Interviewer: What is the target, and where on it does the binder sit?

Designer: The target is bacterial uL29, a small protein of the large ribosomal subunit. The site is mostly helical and mixes three kinds of surface. There are greasy residues such as I20, V24, I35, V64 and L67, acidic ones such as E31, D38 and E42, and basic ones such as R23, R41 and R60. Nearby loops add N6 to S9, K13 and V15. Everything we discuss, structures and outcomes alike, is a model's computed view of the interface, not a laboratory measurement.

Interviewer: Here are the two starting sequences, each numbered straight along the chain as shown.
Target uL29: MADLNNYVSGGGKTVKTHEIRDRVCKADDAELKSILDDCARELLNLRTQAMLQQVPNPMRIRHVRKLIARVQTEQTARRHKAEMQITAA
Starting binder, a nanobody: QVQLQESGGGLVQAGGSLRLSCAASERTSSIKIMGWFRQGPGKEREFAAAIYLALEITYYADSVKGRFTISRDNDKNTVYLQMNSLKPDDTAVYYCAAGEIGVLFSPVKESDMDYWGQGTQVTVSS
The first step makes three mutations together: E56P and I57W in CDR2, and F105L in CDR3. How does the set fare?

Designer: E56P, I57W and F105L together are predicted to bind much more weakly, so the parent remains the starting design. In the parent, the binder's E56 forms a salt bridge with target R23, I57 lightly touches V15 and I20, and F105 lies against L4, H63, V64 and L67. With the mutations, the model finds no arrangement it trusts. Losing the negative charge opposite R23 may contribute, but the three changes can't be separated.

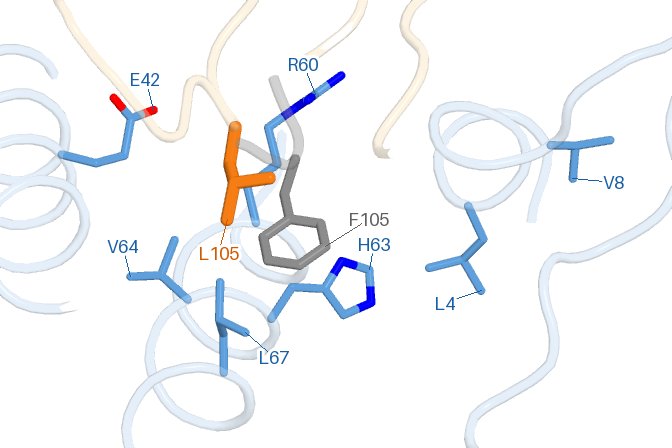
Close-up of F105L near target residues L4, H63, V64 and L67, with the old side chain in gray, the new one in orange and the target in blue. Only one of the repeated predictions is pictured each time, with dashes for its possible hydrogen bonds; the discussion ignores those that don't recur across predictions.

Interviewer: The next step is a single mutation in CDR3, I101R. What does a long, charged side chain do there?

Designer: I101R is predicted to be harmless, with about the same binding as the parent, and it is not carried forward. The parent's I101 rests on target R41. The new arginine only grazes R41 and N45. Two positive charges so close might be expected to cost something, yet no clear penalty appears, perhaps because the contact is so light.

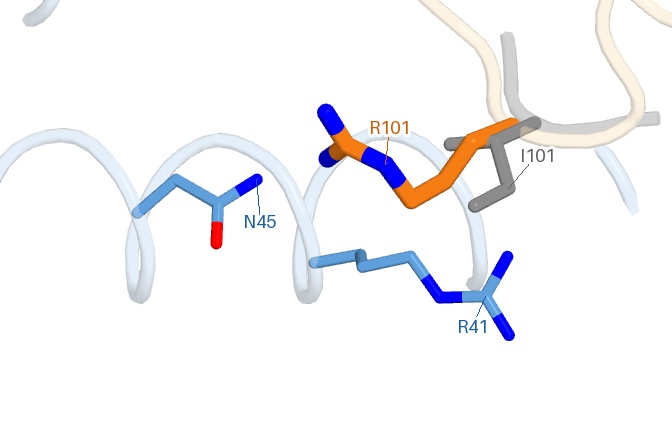
Close-up of I101R beside target residues R41 and N45.

Interviewer: Now CDR2, with Y52I. Does the position need its tyrosine?

Designer: Y52I is expected to hurt badly, and the parent stays as it was. The binder's Y52 hydrogen-bonds to target D38 and also lies against it. Once isoleucine replaces it, the predicted complex is no longer reliable. A likely reason is that isoleucine has no polar group with which to replace the hydrogen bond to an acidic residue.

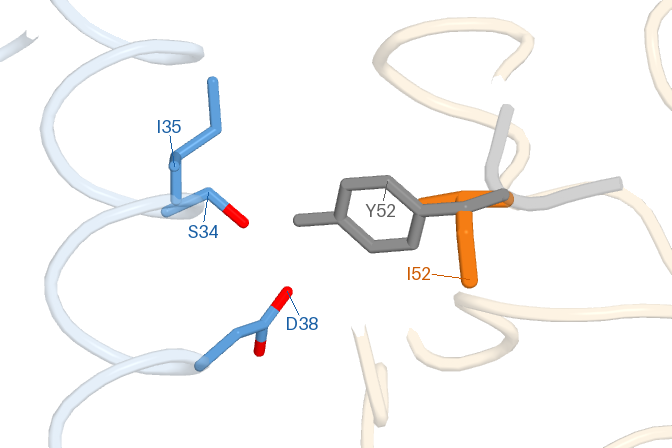
Close-up of Y52I near target residues S34, I35 and D38.

Interviewer: Two positions along in the same loop comes A54L. Is there room for a larger side chain?

Designer: With A54L, the modelled interaction gets stronger, and the mutation joins the parent. Alanine at 54 touches only I35 of the target. Leucine still covers I35 and reaches E31 as well. The gain probably comes from the larger greasy surface set against I35.

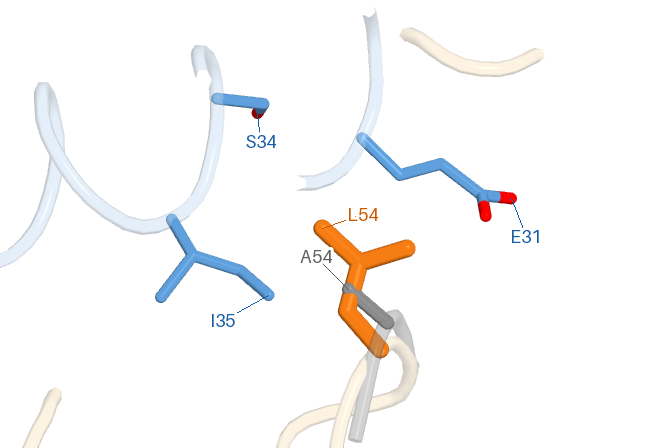
Close-up of A54L against target residues E31, S34 and I35.

Interviewer: The following step changes three loops' worth of contacts at once: K32M in CDR1, L55R in CDR2 and F105E in CDR3. What happens?

Designer: The combination of K32M, L55R and F105E is predicted to be very harmful, and none of it is kept. In the parent, K32 pairs with target D38 through a salt bridge and hydrogen-bonds to S34. L55 packs against I35 and L67, while F105 covers Y7, H63, V64 and L67. No dependable pose survives the changes. Placing charges where greasy side chains sat is a plausible cause, though the step can't say which mutation matters most.

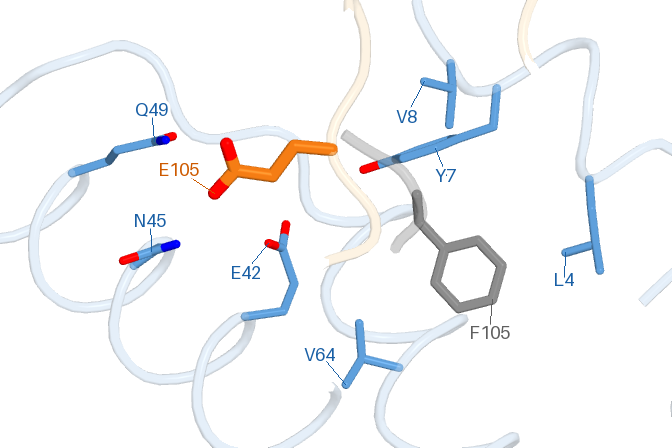
Close-up of F105E laid onto the earlier design's pose, near target residues L4, Y7, E42 and V64.

Interviewer: Back to CDR3 for V103F. What does an aromatic ring bring at that position?

Designer: V103F is predicted to bind more tightly, and it becomes part of the parent. The old valine makes no lasting contact with the target, whereas phenylalanine lies against R41, E42 and N45. The binder also shifts a little: its L104 gains a backbone hydrogen bond to E42 but gives up its contact with C39. The simplest reading is that a larger side chain puts an idle position to work.

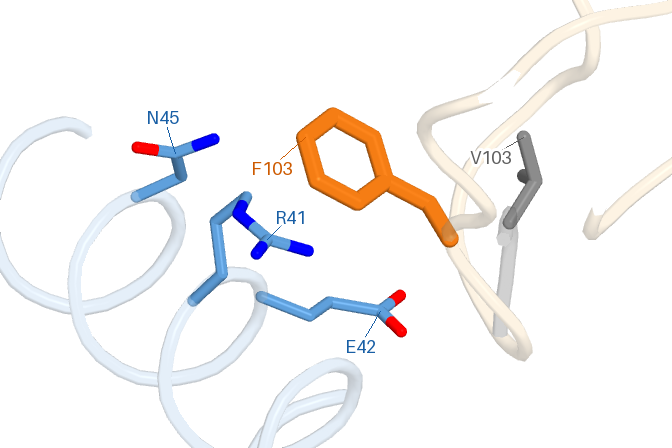
Close-up of V103F beside target residues R41, E42 and N45.

Interviewer: Next is E56A, which removes a negative charge from CDR2. Does that matter?

Designer: The predicted effect of E56A is close to nil, so the parent is unchanged. In the current parent, residue 56 holds target R23 through a backbone hydrogen bond, and alanine keeps it. Elsewhere, the binder's K76 gains a salt bridge with E31, while F103 loses its contact with R41. Since the bond to R23 comes from the backbone, it doesn't depend on the glutamate side chain, which may be why so little changes.

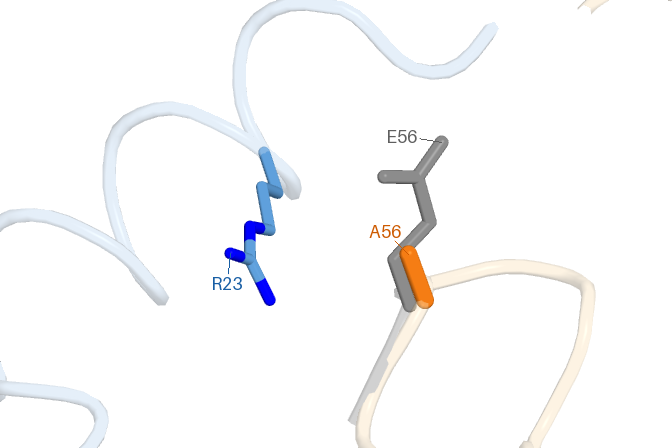
Close-up of E56A near target residue R23.

Interviewer: L55I, also in CDR2, swaps one greasy side chain for another of the same size. Is that a neutral exchange?

Designer: L55I is predicted to bind more weakly, and it is dropped. The parent's L55 packs against target R23, V24, I35 and L67, and its backbone hydrogen-bonds to R23. Isoleucine keeps only the packing on R23 and L67. Its different branching is a likely reason for the poorer fit, since size and greasiness hardly change. Backbone hydrogen bonds from the binder's F105 and S106 to E42 disappear too.

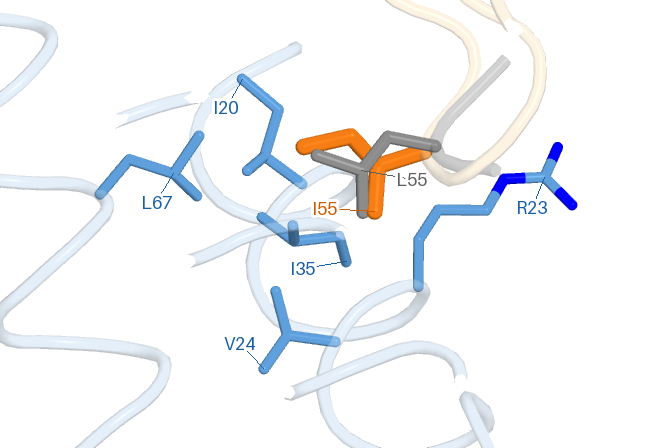
Close-up of L55I among target residues R23, V24, I35 and L67.

Interviewer: And T58V, still in CDR2, which replaces a hydroxyl with a methyl group?

Designer: T58V is predicted to be harmful, and the parent keeps its threonine. The side chain of T58 hydrogen-bonds to the backbone of target G10. Valine grazes K13 and V15 instead. It is similar in size but can't form that hydrogen bond, which probably accounts for the loss. A new contact between the binder's L104 and C39 doesn't make up for it.

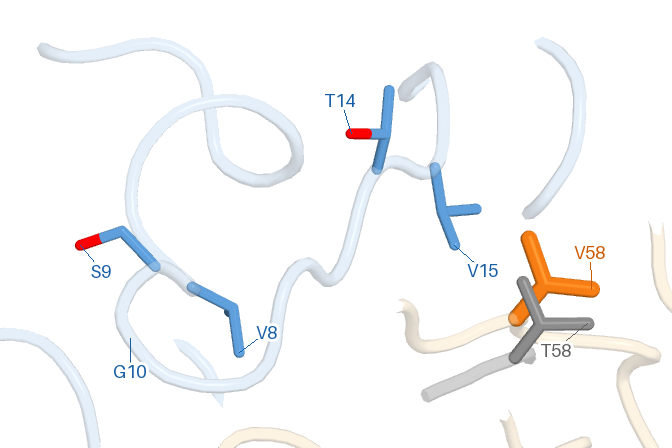
Close-up of T58V near target residues G10, T14 and V15.

Interviewer: In CDR3, F105D is now tried alone. How does position 105 take a small acid?

Designer: F105D weakens the modelled interaction severely, so it goes no further. The parent's F105 packs against Y7, E42, R60, H63, V64 and L67 of the target, and its backbone hydrogen-bonds to E42 and R60. Aspartate loses all of this and ends up near E42, another negative charge. Swapping a broad greasy contact for like charges is a likely cause. The pose moves as well, and the binder's L54, L55 and F103 each lose a contact.

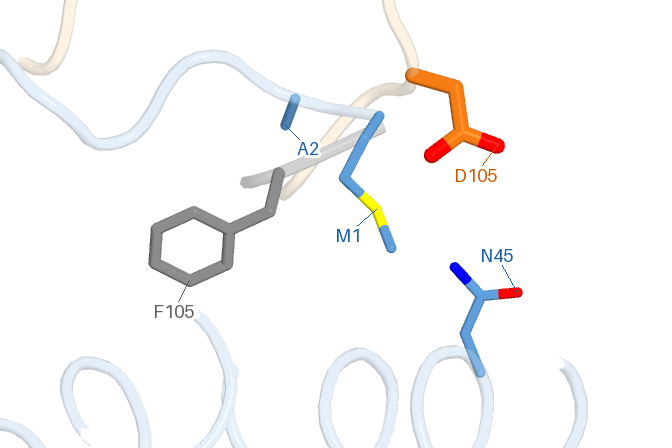
Close-up of F105D with the old binder laid onto the new pose, near target residues M1, A2 and N45.

Interviewer: The neighbouring position gets L104N. Is a polar side chain acceptable there?

Designer: L104N is expected to hurt a great deal, and the parent stands. The binder's L104 offers a backbone hydrogen bond to target E42. In the mutant that bond is gone, the pose shifts, and N104 sits against L67. A polar amide is a poor partner for a greasy leucine, which may be part of the trouble. The binder's F103 also loses its contact with R41.

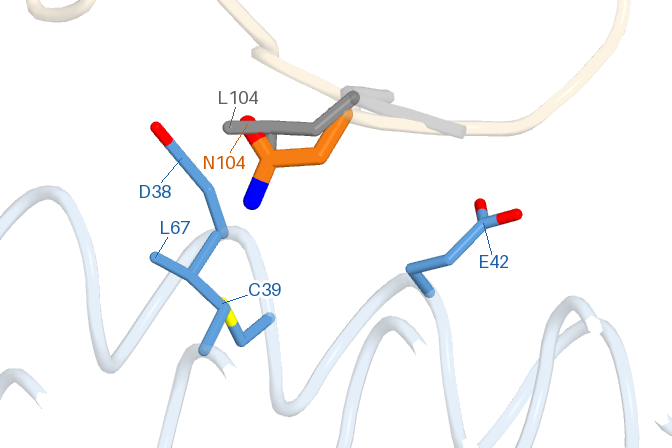
Close-up of L104N near target residues D38, C39, E42 and L67.

Interviewer: Then comes I57S in CDR2, a small polar residue in place of a greasy one. What is the result?

Designer: I57S leaves the predicted binding about where it was, and the parent is retained. The isoleucine packs on target I20, and serine has no steady contact at all. By this prediction, that single greasy contact is worth little by itself, and a small, uncharged replacement is tolerated.

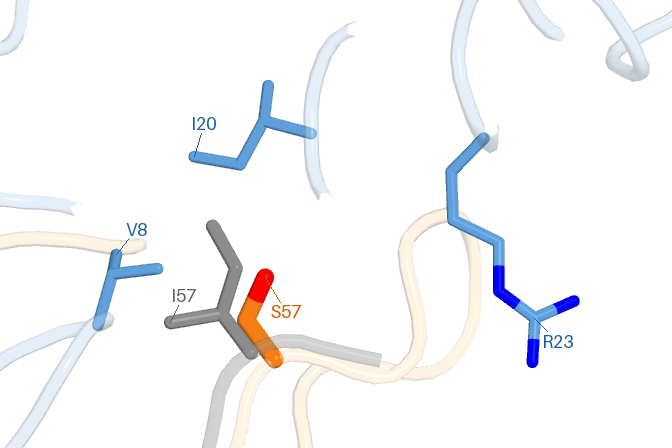
Close-up of I57S near target residues V8, I20 and R23.

Interviewer: Position 105 returns with F105I, greasy but not aromatic. Is greasiness enough?

Designer: F105I is predicted to bind more weakly, so phenylalanine stays in the parent. The broad packing of F105 and its backbone hydrogen bonds to E42 and R60 give way to glancing touches on L4, E42, N45, Q49 and R60. The drop is smaller than with aspartate. That suggests greasiness helps here but doesn't fully replace a flat aromatic ring. The pose shifts too, costing contacts at the binder's L54, F103 and P107.

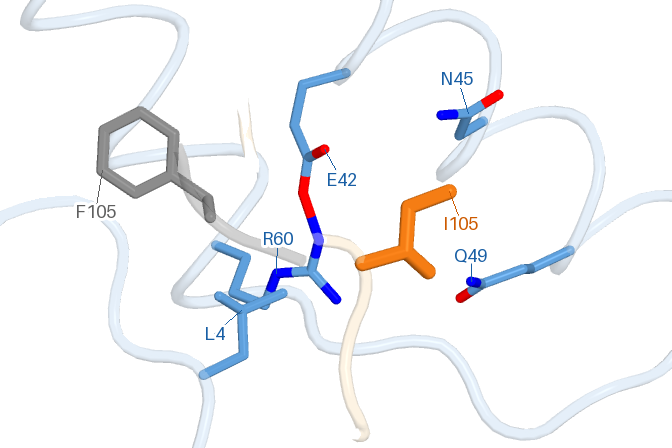
Close-up of F105I with the old binder laid onto the new pose, near target residues L4, E42, Q49 and R60.

Interviewer: The next step combines three mutations: K32R in CDR1, with L104I and F105Y in CDR3. All three are fairly conservative. What do they add up to?

Designer: K32R, L104I and F105Y together are predicted to be helpful, and all three enter the parent. R32 keeps the lysine's full set of contacts: the salt bridge and packing with target D38 and the hydrogen bond to S34. I104 keeps its backbone hydrogen bond to E42 and now packs on L67. Y105 keeps its backbone hydrogen bonds to E42 and R60 and still covers R60, H63, V64 and L67, though it no longer packs on Y7 or E42. The set preserves charge, greasiness and aromaticity where each was present, but the gain can't be assigned to any one change.

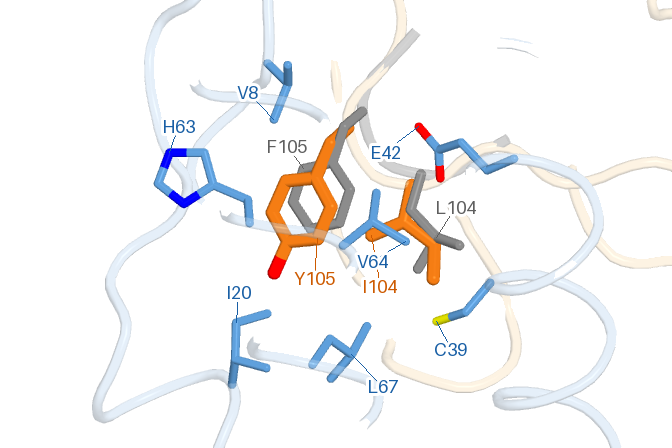
Close-up of F105Y and L104I near target residues E42, H63, V64 and L67.

Interviewer: L55G now strips the side chain from a CDR2 position. How much does that cost?

Designer: L55G is predicted to be severely harmful, and the parent keeps its leucine. L55 packs on target R23, V24, I35 and L67, and glycine has no side chain to cover any of them. The model no longer offers a pose worth trusting. Losing that greasy contact is the likely reason.

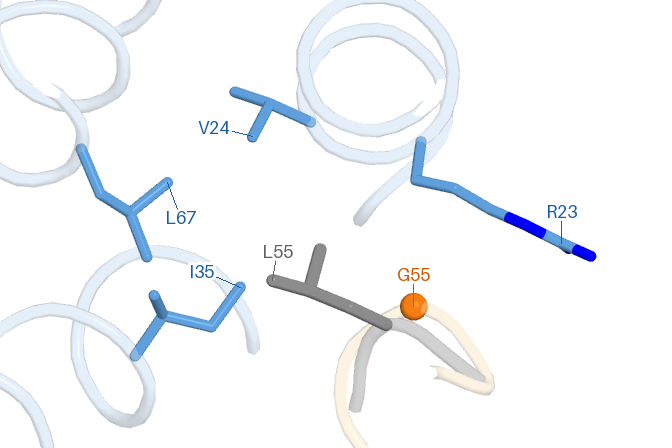
Close-up of L55G laid onto the earlier design's pose, among target residues R23, V24, I35 and L67.

Interviewer: Position 57 is tested again, with I57K. Does it accept a positive charge?

Designer: I57K has a strongly negative predicted effect, and it is left out of the parent. The isoleucine lies against V15 and I20 of the target. With lysine, the predicted arrangement falls apart. A charge is badly matched to two greasy residues, whereas the uncharged serine tried earlier was tolerated.

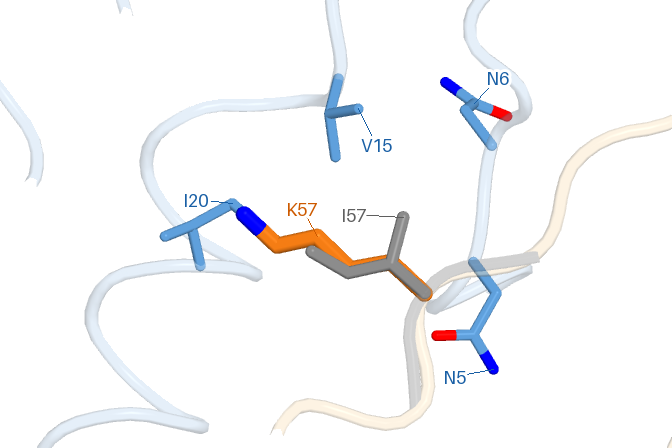
Close-up of I57K laid onto the earlier design's pose, near target residues N5, N6, V15 and I20.

Interviewer: Another triple follows: L55E and E56D in CDR2, with Y105H in CDR3. What is the verdict?

Designer: L55E, E56D and Y105H together are predicted to bind far more weakly, and the parent is unchanged. L55 and Y105 both make broad contacts with the target, while E56 barely reaches R23. None of these contacts can be placed with confidence afterwards. An acid at 55 might seem suited to R23, but it would also face V24, I35 and L67, which probably counts against it. The step doesn't isolate any of the three.

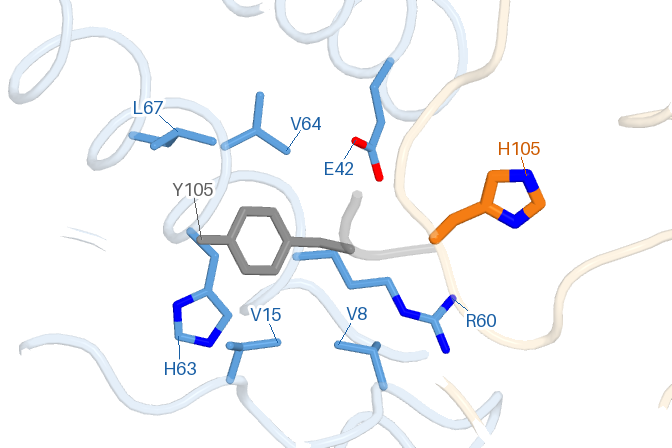
Close-up of Y105H laid onto the earlier design's pose, near target residues E42, R60, H63 and L67.

Interviewer: So which design is the best overall?

Designer: It is the parent as it now stands, carrying A54L, V103F, K32R, L104I and F105Y. It is predicted to bind far more tightly than the starting design, and its modelled interface is a confident one. Whether it really binds is unknown.
Final binder: QVQLQESGGGLVQAGGSLRLSCAASERTSSIRIMGWFRQGPGKEREFAAAIYLLLEITYYADSVKGRFTISRDNDKNTVYLQMNSLKPDDTAVYYCAAGEIGFIYSPVKESDMDYWGQGTQVTVSS

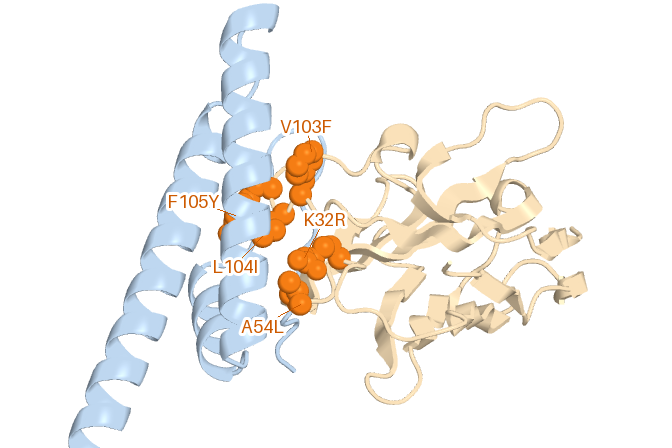
The whole final complex, with the target in pale blue, the binder in pale orange and the side chains that differ from the start as orange spheres.

Interviewer: What, then, does this target want from a binder?

Designer: The predictions favor a greasy core framed by a few well-placed polar contacts. Position 55 carries much of it and wants leucine, packed among target R23, V24, I35 and L67. Isoleucine weakens it, glycine does so severely, and charged residues appear only in combinations that fail. Position 105 wants a broad aromatic ring over R60, H63, V64 and L67. Phenylalanine serves well, and tyrosine arrives in a set that helps. Isoleucine is weaker, aspartate much worse, and histidine unresolved because it was never tried alone.

Larger greasy side chains are also favored at 54, against I35, and at 103, beside R41, E42 and N45. Position 104 should stay greasy: asparagine hurts, while isoleucine belongs to the helpful set.

Among the polar contacts, Y52 answers D38, and T58 holds the backbone of G10 in a way valine can't. A positive charge at 32 suits D38. Both lysine and arginine make that salt bridge, though whether arginine is better remains open.

Other positions are more forgiving. Alanine is tolerated at 56 and arginine at 101. Position 57 accepts serine but not lysine. The main things to avoid are charges set against the greasy patches, an acid at 105 near E42, and the loss of side-chain bulk at 55.